A lysine on one of the target's helices lies at the center of this site, offering a long hydrocarbon stem to pack against and a charged tip to pair with. The target is a PaaX-like transcriptional repressor C-terminal domain-containing protein from Candidatus Shapirobacteria, possibly a single domain of it, and the binder is an antibody Fv. All complexes here are computer models, and every binding outcome is predicted from them rather than measured.

Target sequence: MRQEKFADEERLNDSILISSLGKDGTIGNQDLSDLLVNVYKLTDLNEKYKNYILTVKENKSTKEQLIFHYLNILGNDPQLPFPLLPEWWLGNTAFKHFYKISH

Starting Fv: VH: QVQLQESGGDLVKPGGSLRLSCAASGFTSDSYVDNWVRQAPGKGLEWLSSINRDGNNINYADSVKGRFTISRDNAKNSLYLQMNSLRAEDTAVYYCARSDLSSSPGFGLEYWGQGTLVTVSS VL: QSALTQPPSASGSPGQSVTISCTGTSSDIEGNNFLSWYQQHPGKAPKLMIYEVSKRPSGVPDRFSGSKSGNTASLTVSGLQAEDEADYFCSSETFDFRYVFGGGTKLTVL

Binder residues carry H: or L: for the heavy or light chain, and target residues have no prefix. Numbering is sequential along each chain. At the start, the central lysine, Lys57, forms a salt bridge with L:Glu93 and packs against H:Val33, H:Leu101 and L:Phe97. Each variant is made from the best design so far, the incumbent, and compared with it.

H:S31E + H:L101Y ranks far lower. In the incumbent, H:Ser31 of CDR-H1 hydrogen-bonds to Glu58, and H:Leu101 of CDR-H3 packs on Lys57 and Glu58. The variant yields no reliable pose. A carboxylate facing Glu58 and a bulky ring beside Lys57 are both plausible liabilities.

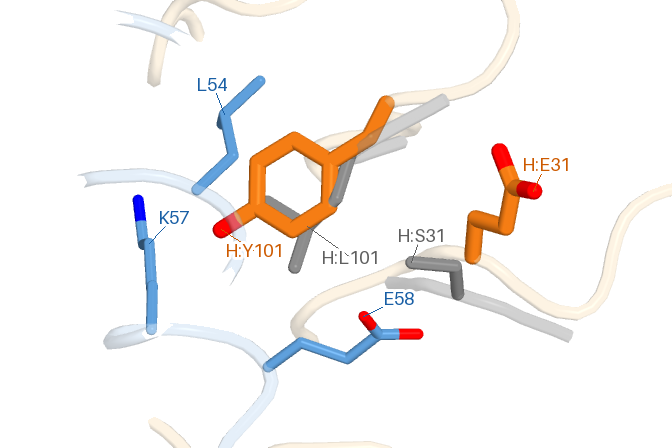
H:S31E + H:L101Y is laid onto the earlier pose near Leu54, Lys57 and Glu58, with old side chains gray, new ones orange and target residues blue. Throughout, dashed lines are the polar contacts of just the one model drawn; the text counts only contacts that most of the models share.

With H:F107E + L:E93Y, predicted affinity falls sharply. The pair removes a CDR-H3 ring that covers Lys50, Ile53 and Leu54, along with the CDR-L3 salt bridge to Lys57. The variant cannot be placed with confidence. Putting charge on a hydrophobic patch could be costly, as could taking away the lysine's partner.

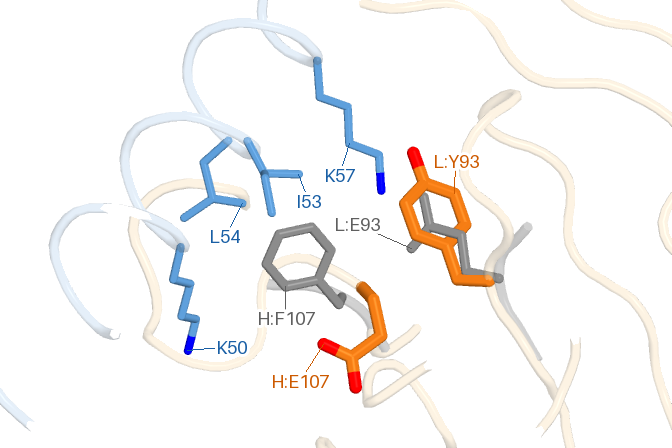
H:F107E + L:E93Y is overlaid on the earlier pose beside Lys50, Ile53, Leu54 and Lys57.

H:S31D + H:F107W is expected to reduce affinity. H:Asp31 gains a salt bridge to Lys60 but presses against the like-charged Glu58, where serine made a hydrogen bond. H:Trp107 keeps Ile53 and Leu54 and loses Lys50. Either repulsion or a poorer fit of the larger ring may outweigh the new bridge.

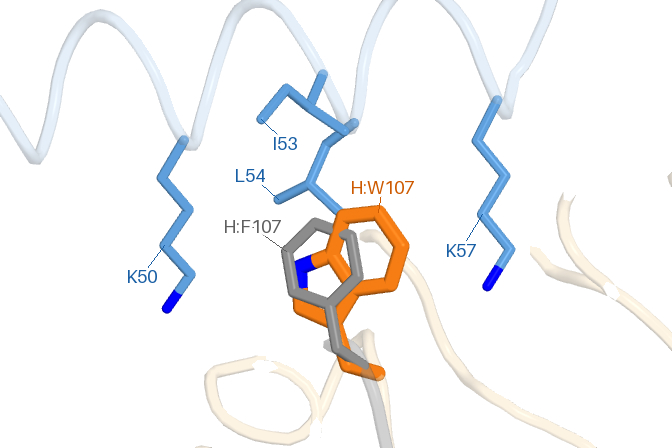
H:F107W is shown with Lys50, Ile53, Leu54 and Lys57.

H:S104A + L:F34M leaves predicted affinity about level. In CDR-H3, H:Ala104 makes a backbone hydrogen bond to Lys50, which the serine only grazed. In CDR-L1, methionine trades the phenylalanine's packing on Ile53 and Leu90 for Thr93, while L:Asn33 picks up Trp89. Gains and losses may cancel, and the starting design remains the incumbent.

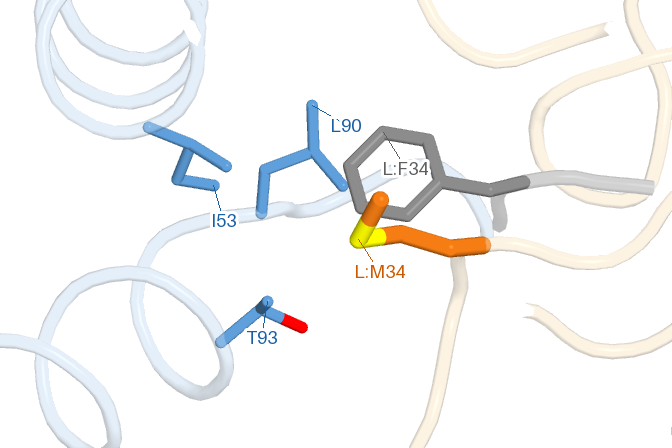
L:F34M appears among Ile53, Leu90 and Thr93.

For H:L101M + L:E93L, predicted affinity decreases steeply. Both original residues engage Lys57, one by packing and one by charge. The variant adopts a different pose, with H:Met101 on Glu64 and L:Leu93 on Phe68. This suggests that at least one of the original side chains helps fix the Fv on its site.

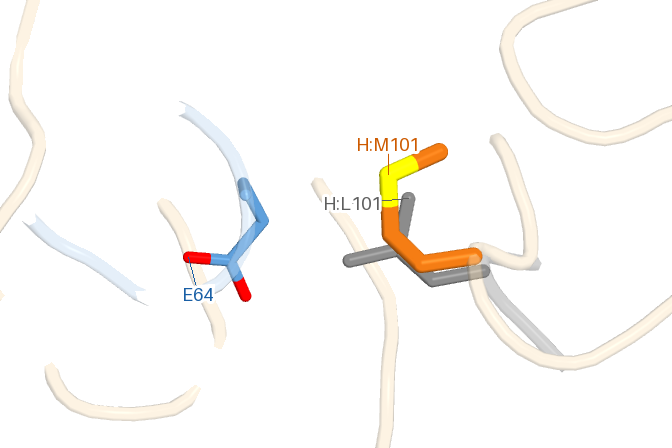
H:L101M is shown near Glu64, with the old binder laid onto the new pose.

H:P105S + L:N33I ranks higher and becomes the incumbent. In CDR-L1, L:Asn33 packed on Trp88 and hydrogen-bonded to its backbone. Isoleucine gives up that bond but packs on both Trp88 and Leu90, a plausible match for two hydrophobic side chains. H:105 has no steady contact before or after, though losing proline may relax CDR-H3: neighboring H:Ser104 gains a backbone hydrogen bond to Lys50. L:Phe97 also reaches Ile53. The credit cannot be divided between the two changes.

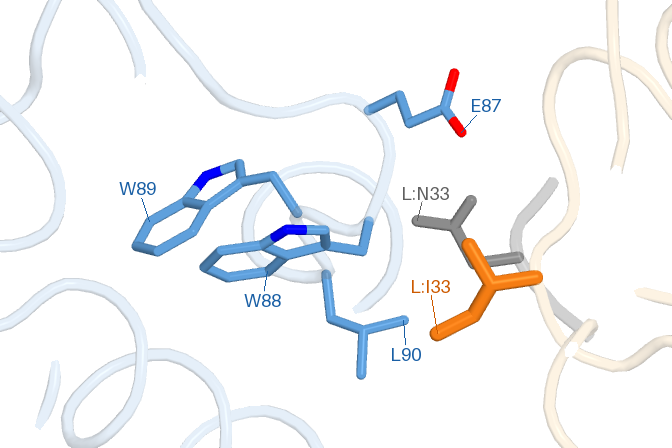
L:N33I is drawn with Glu87, Trp88, Trp89 and Leu90.

L:G31N ranks about the same and is not kept. Neither glycine nor asparagine at this CDR-L1 position holds a contact with the target, which fits the flat result.

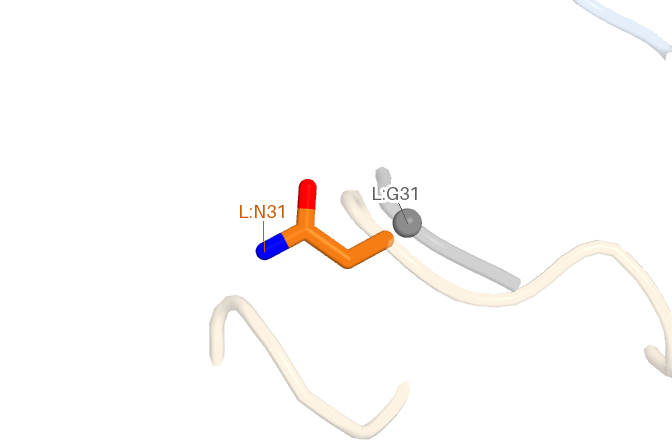
L:G31N is shown with no target residue close enough to draw.

Predicted affinity falls a long way with L:I29V + L:E93D. L:29, in CDR-L1, makes no lasting target contact in either form, and L:Asp93 still bridges to Lys57. The surroundings shift, however. H:Ser104 and H:Phe107 lose Lys50, and H:Asp54 loses Lys60, despite new contacts to Ile53, Lys57 and His97. The shorter acid may pull the interface out of register, or valine may alter its loop's support.

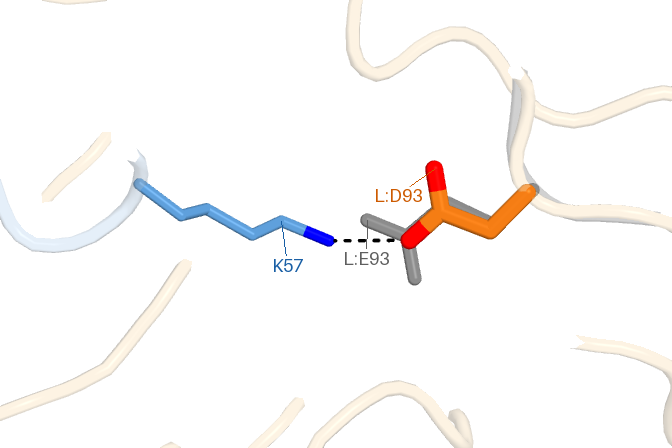
L:E93D is shown with Lys57.

H:N56T + L:F95T is expected to reduce affinity. In CDR-H2, threonine preserves the asparagine's hydrogen bonds to Asn59 but not its packing. In CDR-L3, L:Phe95 lay against Lys96 and His97, whereas L:Thr95 offers only a backbone hydrogen bond to His97. Lost packing is the likely cost.

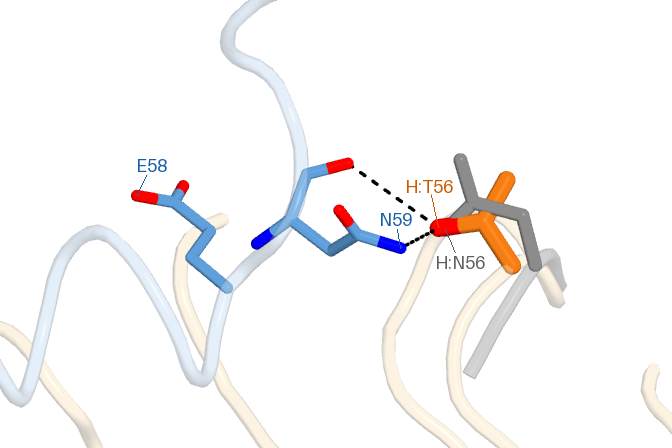
H:N56T sits beside Glu58 and Asn59.

H:S104D + L:F95A also ranks lower. H:Asp104 hardly reaches Lys50 despite its opposite charge, and the serine's backbone hydrogen bond is gone. L:Ala95, like threonine, exchanges ring packing for a backbone bond to His97. Two setbacks with small residues here suggest that the ring matters, although neither isolates it.

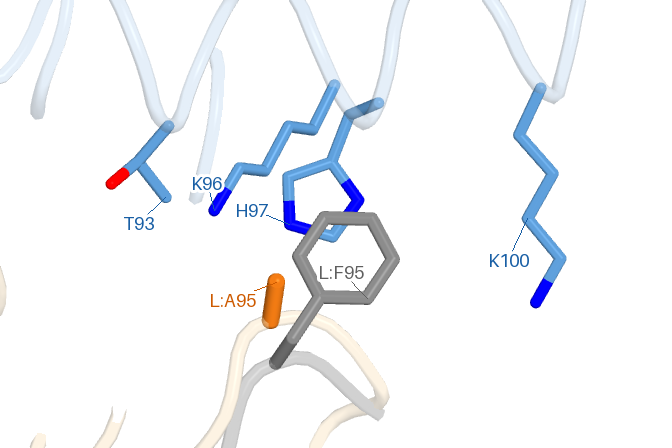
L:F95A is drawn with Thr93, Lys96, His97 and Lys100.

With H:S31H + L:F34N, predicted affinity decreases. Histidine keeps the hydrogen bond to Glu58 and adds packing, but L:Asn34 abandons the phenylalanine's contact with Leu90. H:Asp30 also lets go of Lys60, and L:Phe97 of Ile53. A small polar side chain seems ill suited to that hydrophobic surface, though histidine may share the blame.

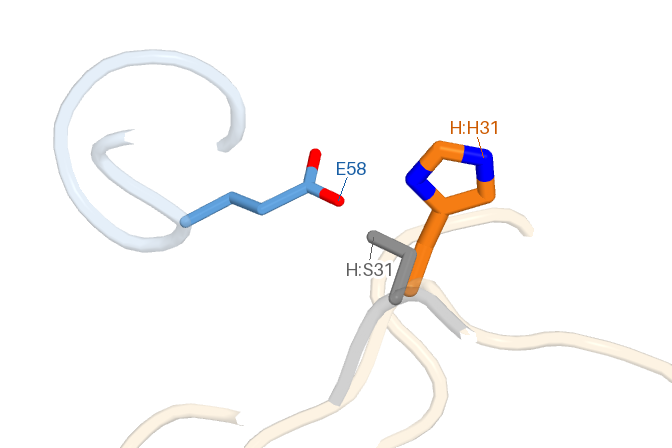
H:S31H is shown next to Glu58.

L:R98E is expected to enhance affinity, and it is carried forward. Neither side chain at this CDR-L3 position steadily touches the target, so the effect appears indirect. L:Asp96 gains a salt bridge to Lys100, H:Gly106 a backbone hydrogen bond to Lys57, and H:Phe107 packing on Lys57. Meanwhile H:Asn56 stops packing on Asn59, and H:Asn57 loses its bond to the Lys57 backbone. Reversing the charge may suit this lysine-rich face or free L:Asp96 to pair across the interface.

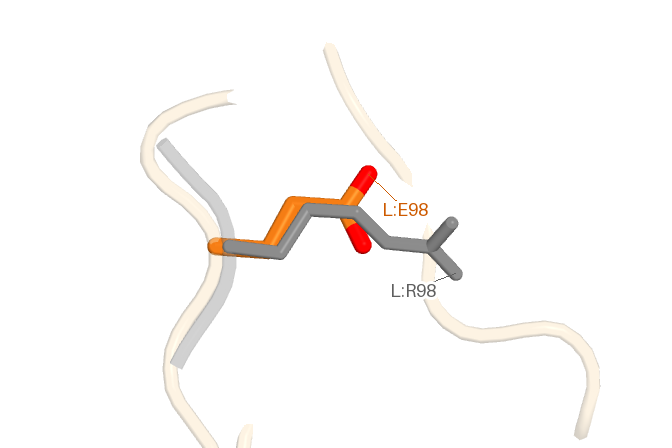
L:R98E is shown without target residues, as none lies near enough.

H:L101F + L:F34Y ranks much lower. H:Phe101 contacts Leu54, Lys57 and Glu58, just as leucine does in the incumbent. L:Tyr34 leaves Leu90 and only brushes Ile53, Thr93 and His97, while H:Phe107 loses Lys57. Both replacements are larger, so crowding is possible, but the contacts do not fully explain so large a drop.

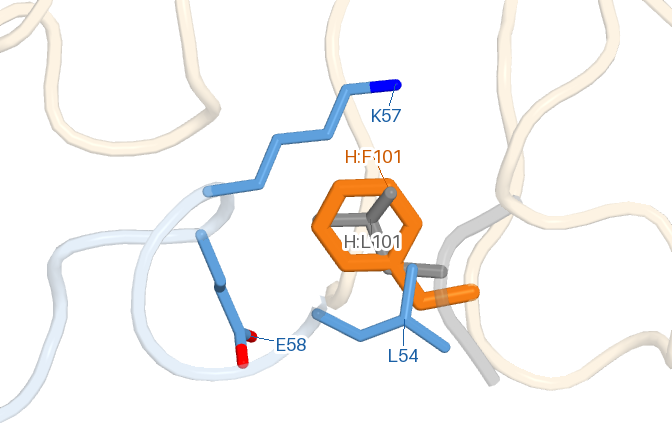
H:L101F appears with Leu54, Lys57 and Glu58.

Predicted affinity falls with L:F34T. Threonine makes no steady contact where the ring packed on Leu90. L:Phe97 loses Ile53, and H:Gly106 and H:Phe107 lose Lys57. CDR-H2 recovers its earlier contacts, but L:Glu52 now approaches the like-charged Glu47. This single change isolates the value of L:Phe34, which appears to support the packing around it as well.

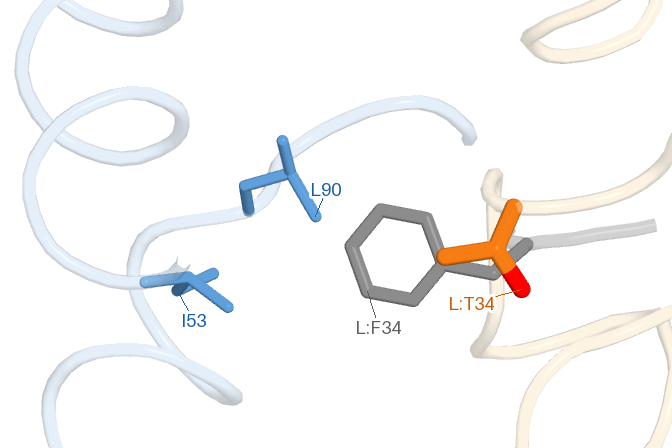
L:F34T is drawn beside Ile53 and Leu90.

H:N56S makes little difference to predicted affinity, so the incumbent stays. Serine reproduces the asparagine's hydrogen bonds to the backbone and side chain of Asn59, suggesting that a small polar group is enough here.

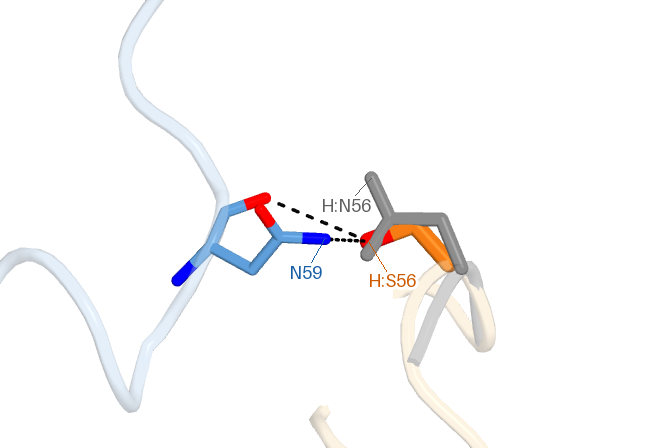
H:N56S is shown with Asn59.

The ranking is likewise essentially unchanged by H:D30W, which is set aside. In CDR-H1, H:Asp30 had a salt bridge and a backbone hydrogen bond to Lys60, while tryptophan merely skims Glu58 and Lys60. Those bonds may be worth little, as is common for solvent-exposed pairs.

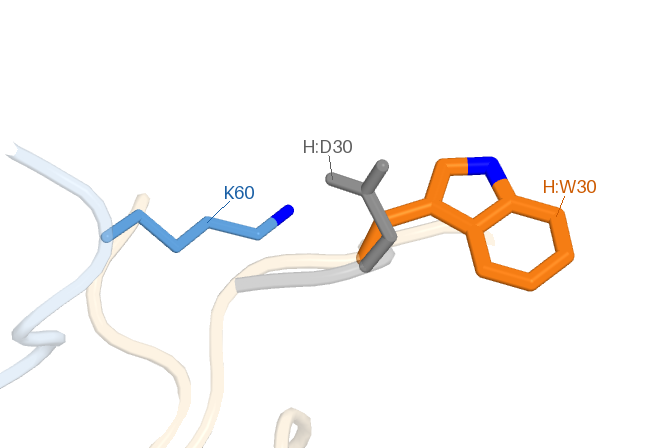
H:D30W is shown near Lys60.

Predicted affinity rises with H:S31R + H:D54E, which becomes the incumbent. H:Arg31 replaces the serine's hydrogen bond with packing and a salt bridge to Glu58. In CDR-H2, H:Glu54 packs on Lys60 as aspartate did, and H:Asp30 loses its bridge to that lysine. Charge complementarity at H:31 is an attractive explanation, consistent with the lower ranks of variants carrying acids there, but the arginine is not tested alone.

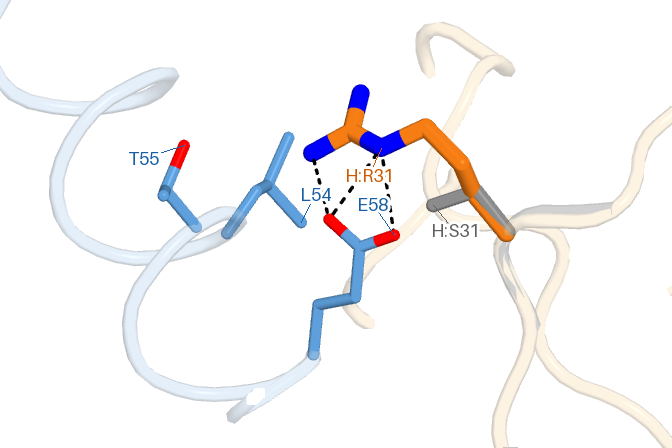
H:S31R is drawn with Leu54, Thr55 and Glu58.

H:S99A + H:G106I ranks lower. Both positions lie in CDR-H3, and H:99 has only slight contact with Lys57 as either residue. H:Ile106 loses the glycine's backbone hydrogen bond to Lys57, H:Phe107 slips off the same lysine, and H:Ser104 releases Lys50. A branched side chain may prevent a loop shape that glycine allows.

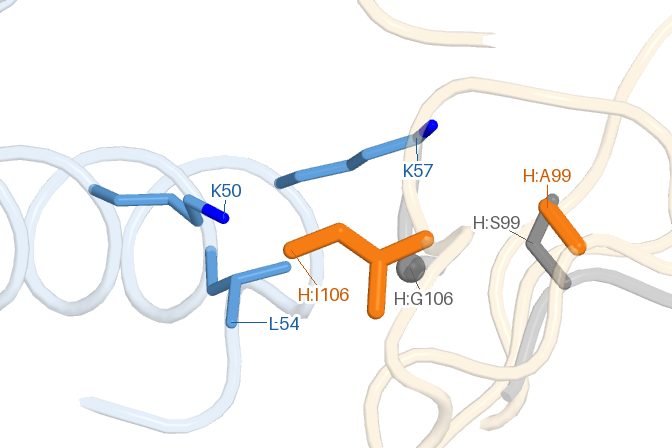
H:S99A + H:G106I is shown with Lys50, Leu54 and Lys57.

The best design overall carries H:S31R + H:D54E + H:P105S + L:N33I + L:R98E. It ranks far above the start in predicted affinity, and its interface is modeled with confidence.

Final Fv: VH: QVQLQESGGDLVKPGGSLRLSCAASGFTSDRYVDNWVRQAPGKGLEWLSSINREGNNINYADSVKGRFTISRDNAKNSLYLQMNSLRAEDTAVYYCARSDLSSSSGFGLEYWGQGTLVTVSS VL: QSALTQPPSASGSPGQSVTISCTGTSSDIEGNIFLSWYQQHPGKAPKLMIYEVSKRPSGVPDRFSGSKSGNTASLTVSGLQAEDEADYFCSSETFDFEYVFGGGTKLTVL

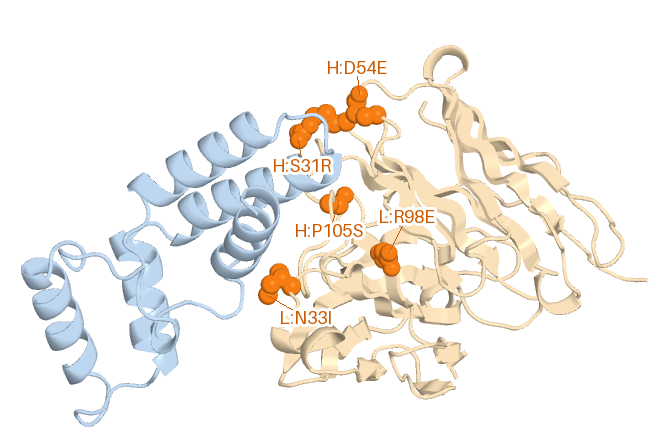
The final complex shows the target in pale blue and the binder in pale orange, with side chains that differ from the start as orange spheres.

The predictions favor a binder that surrounds Lys57, with glutamate at L:93 for its charge, leucine at H:101 and phenylalanines at H:107 and L:97 for its stem, and glycine at H:106 for a backbone hydrogen bond. They favor hydrophobic cover over Ile53, Leu54, Trp88 and Leu90, supplied by those same side chains together with L:Ile33 and L:Phe34, and a ring at L:95 against Lys96 and His97. Support is firmest for L:Phe34 and L:Glu98, since most other preferences come from paired changes.

Around that core, the favored design matches charges: H:Arg31 faces Glu58, L:Glu52 faces Lys50 and L:Asp96 faces Lys100, with acid preferred over arginine at nearby L:98. Asn59 accepts asparagine or serine at H:56, and the salt bridge from H:30 to Lys60 appears dispensable. The predictions argue against acids at H:31, small polar residues at L:34, small residues at L:95, bulkier side chains at H:101, H:106 or H:107, and any replacement tried at L:93, even one that keeps the charge.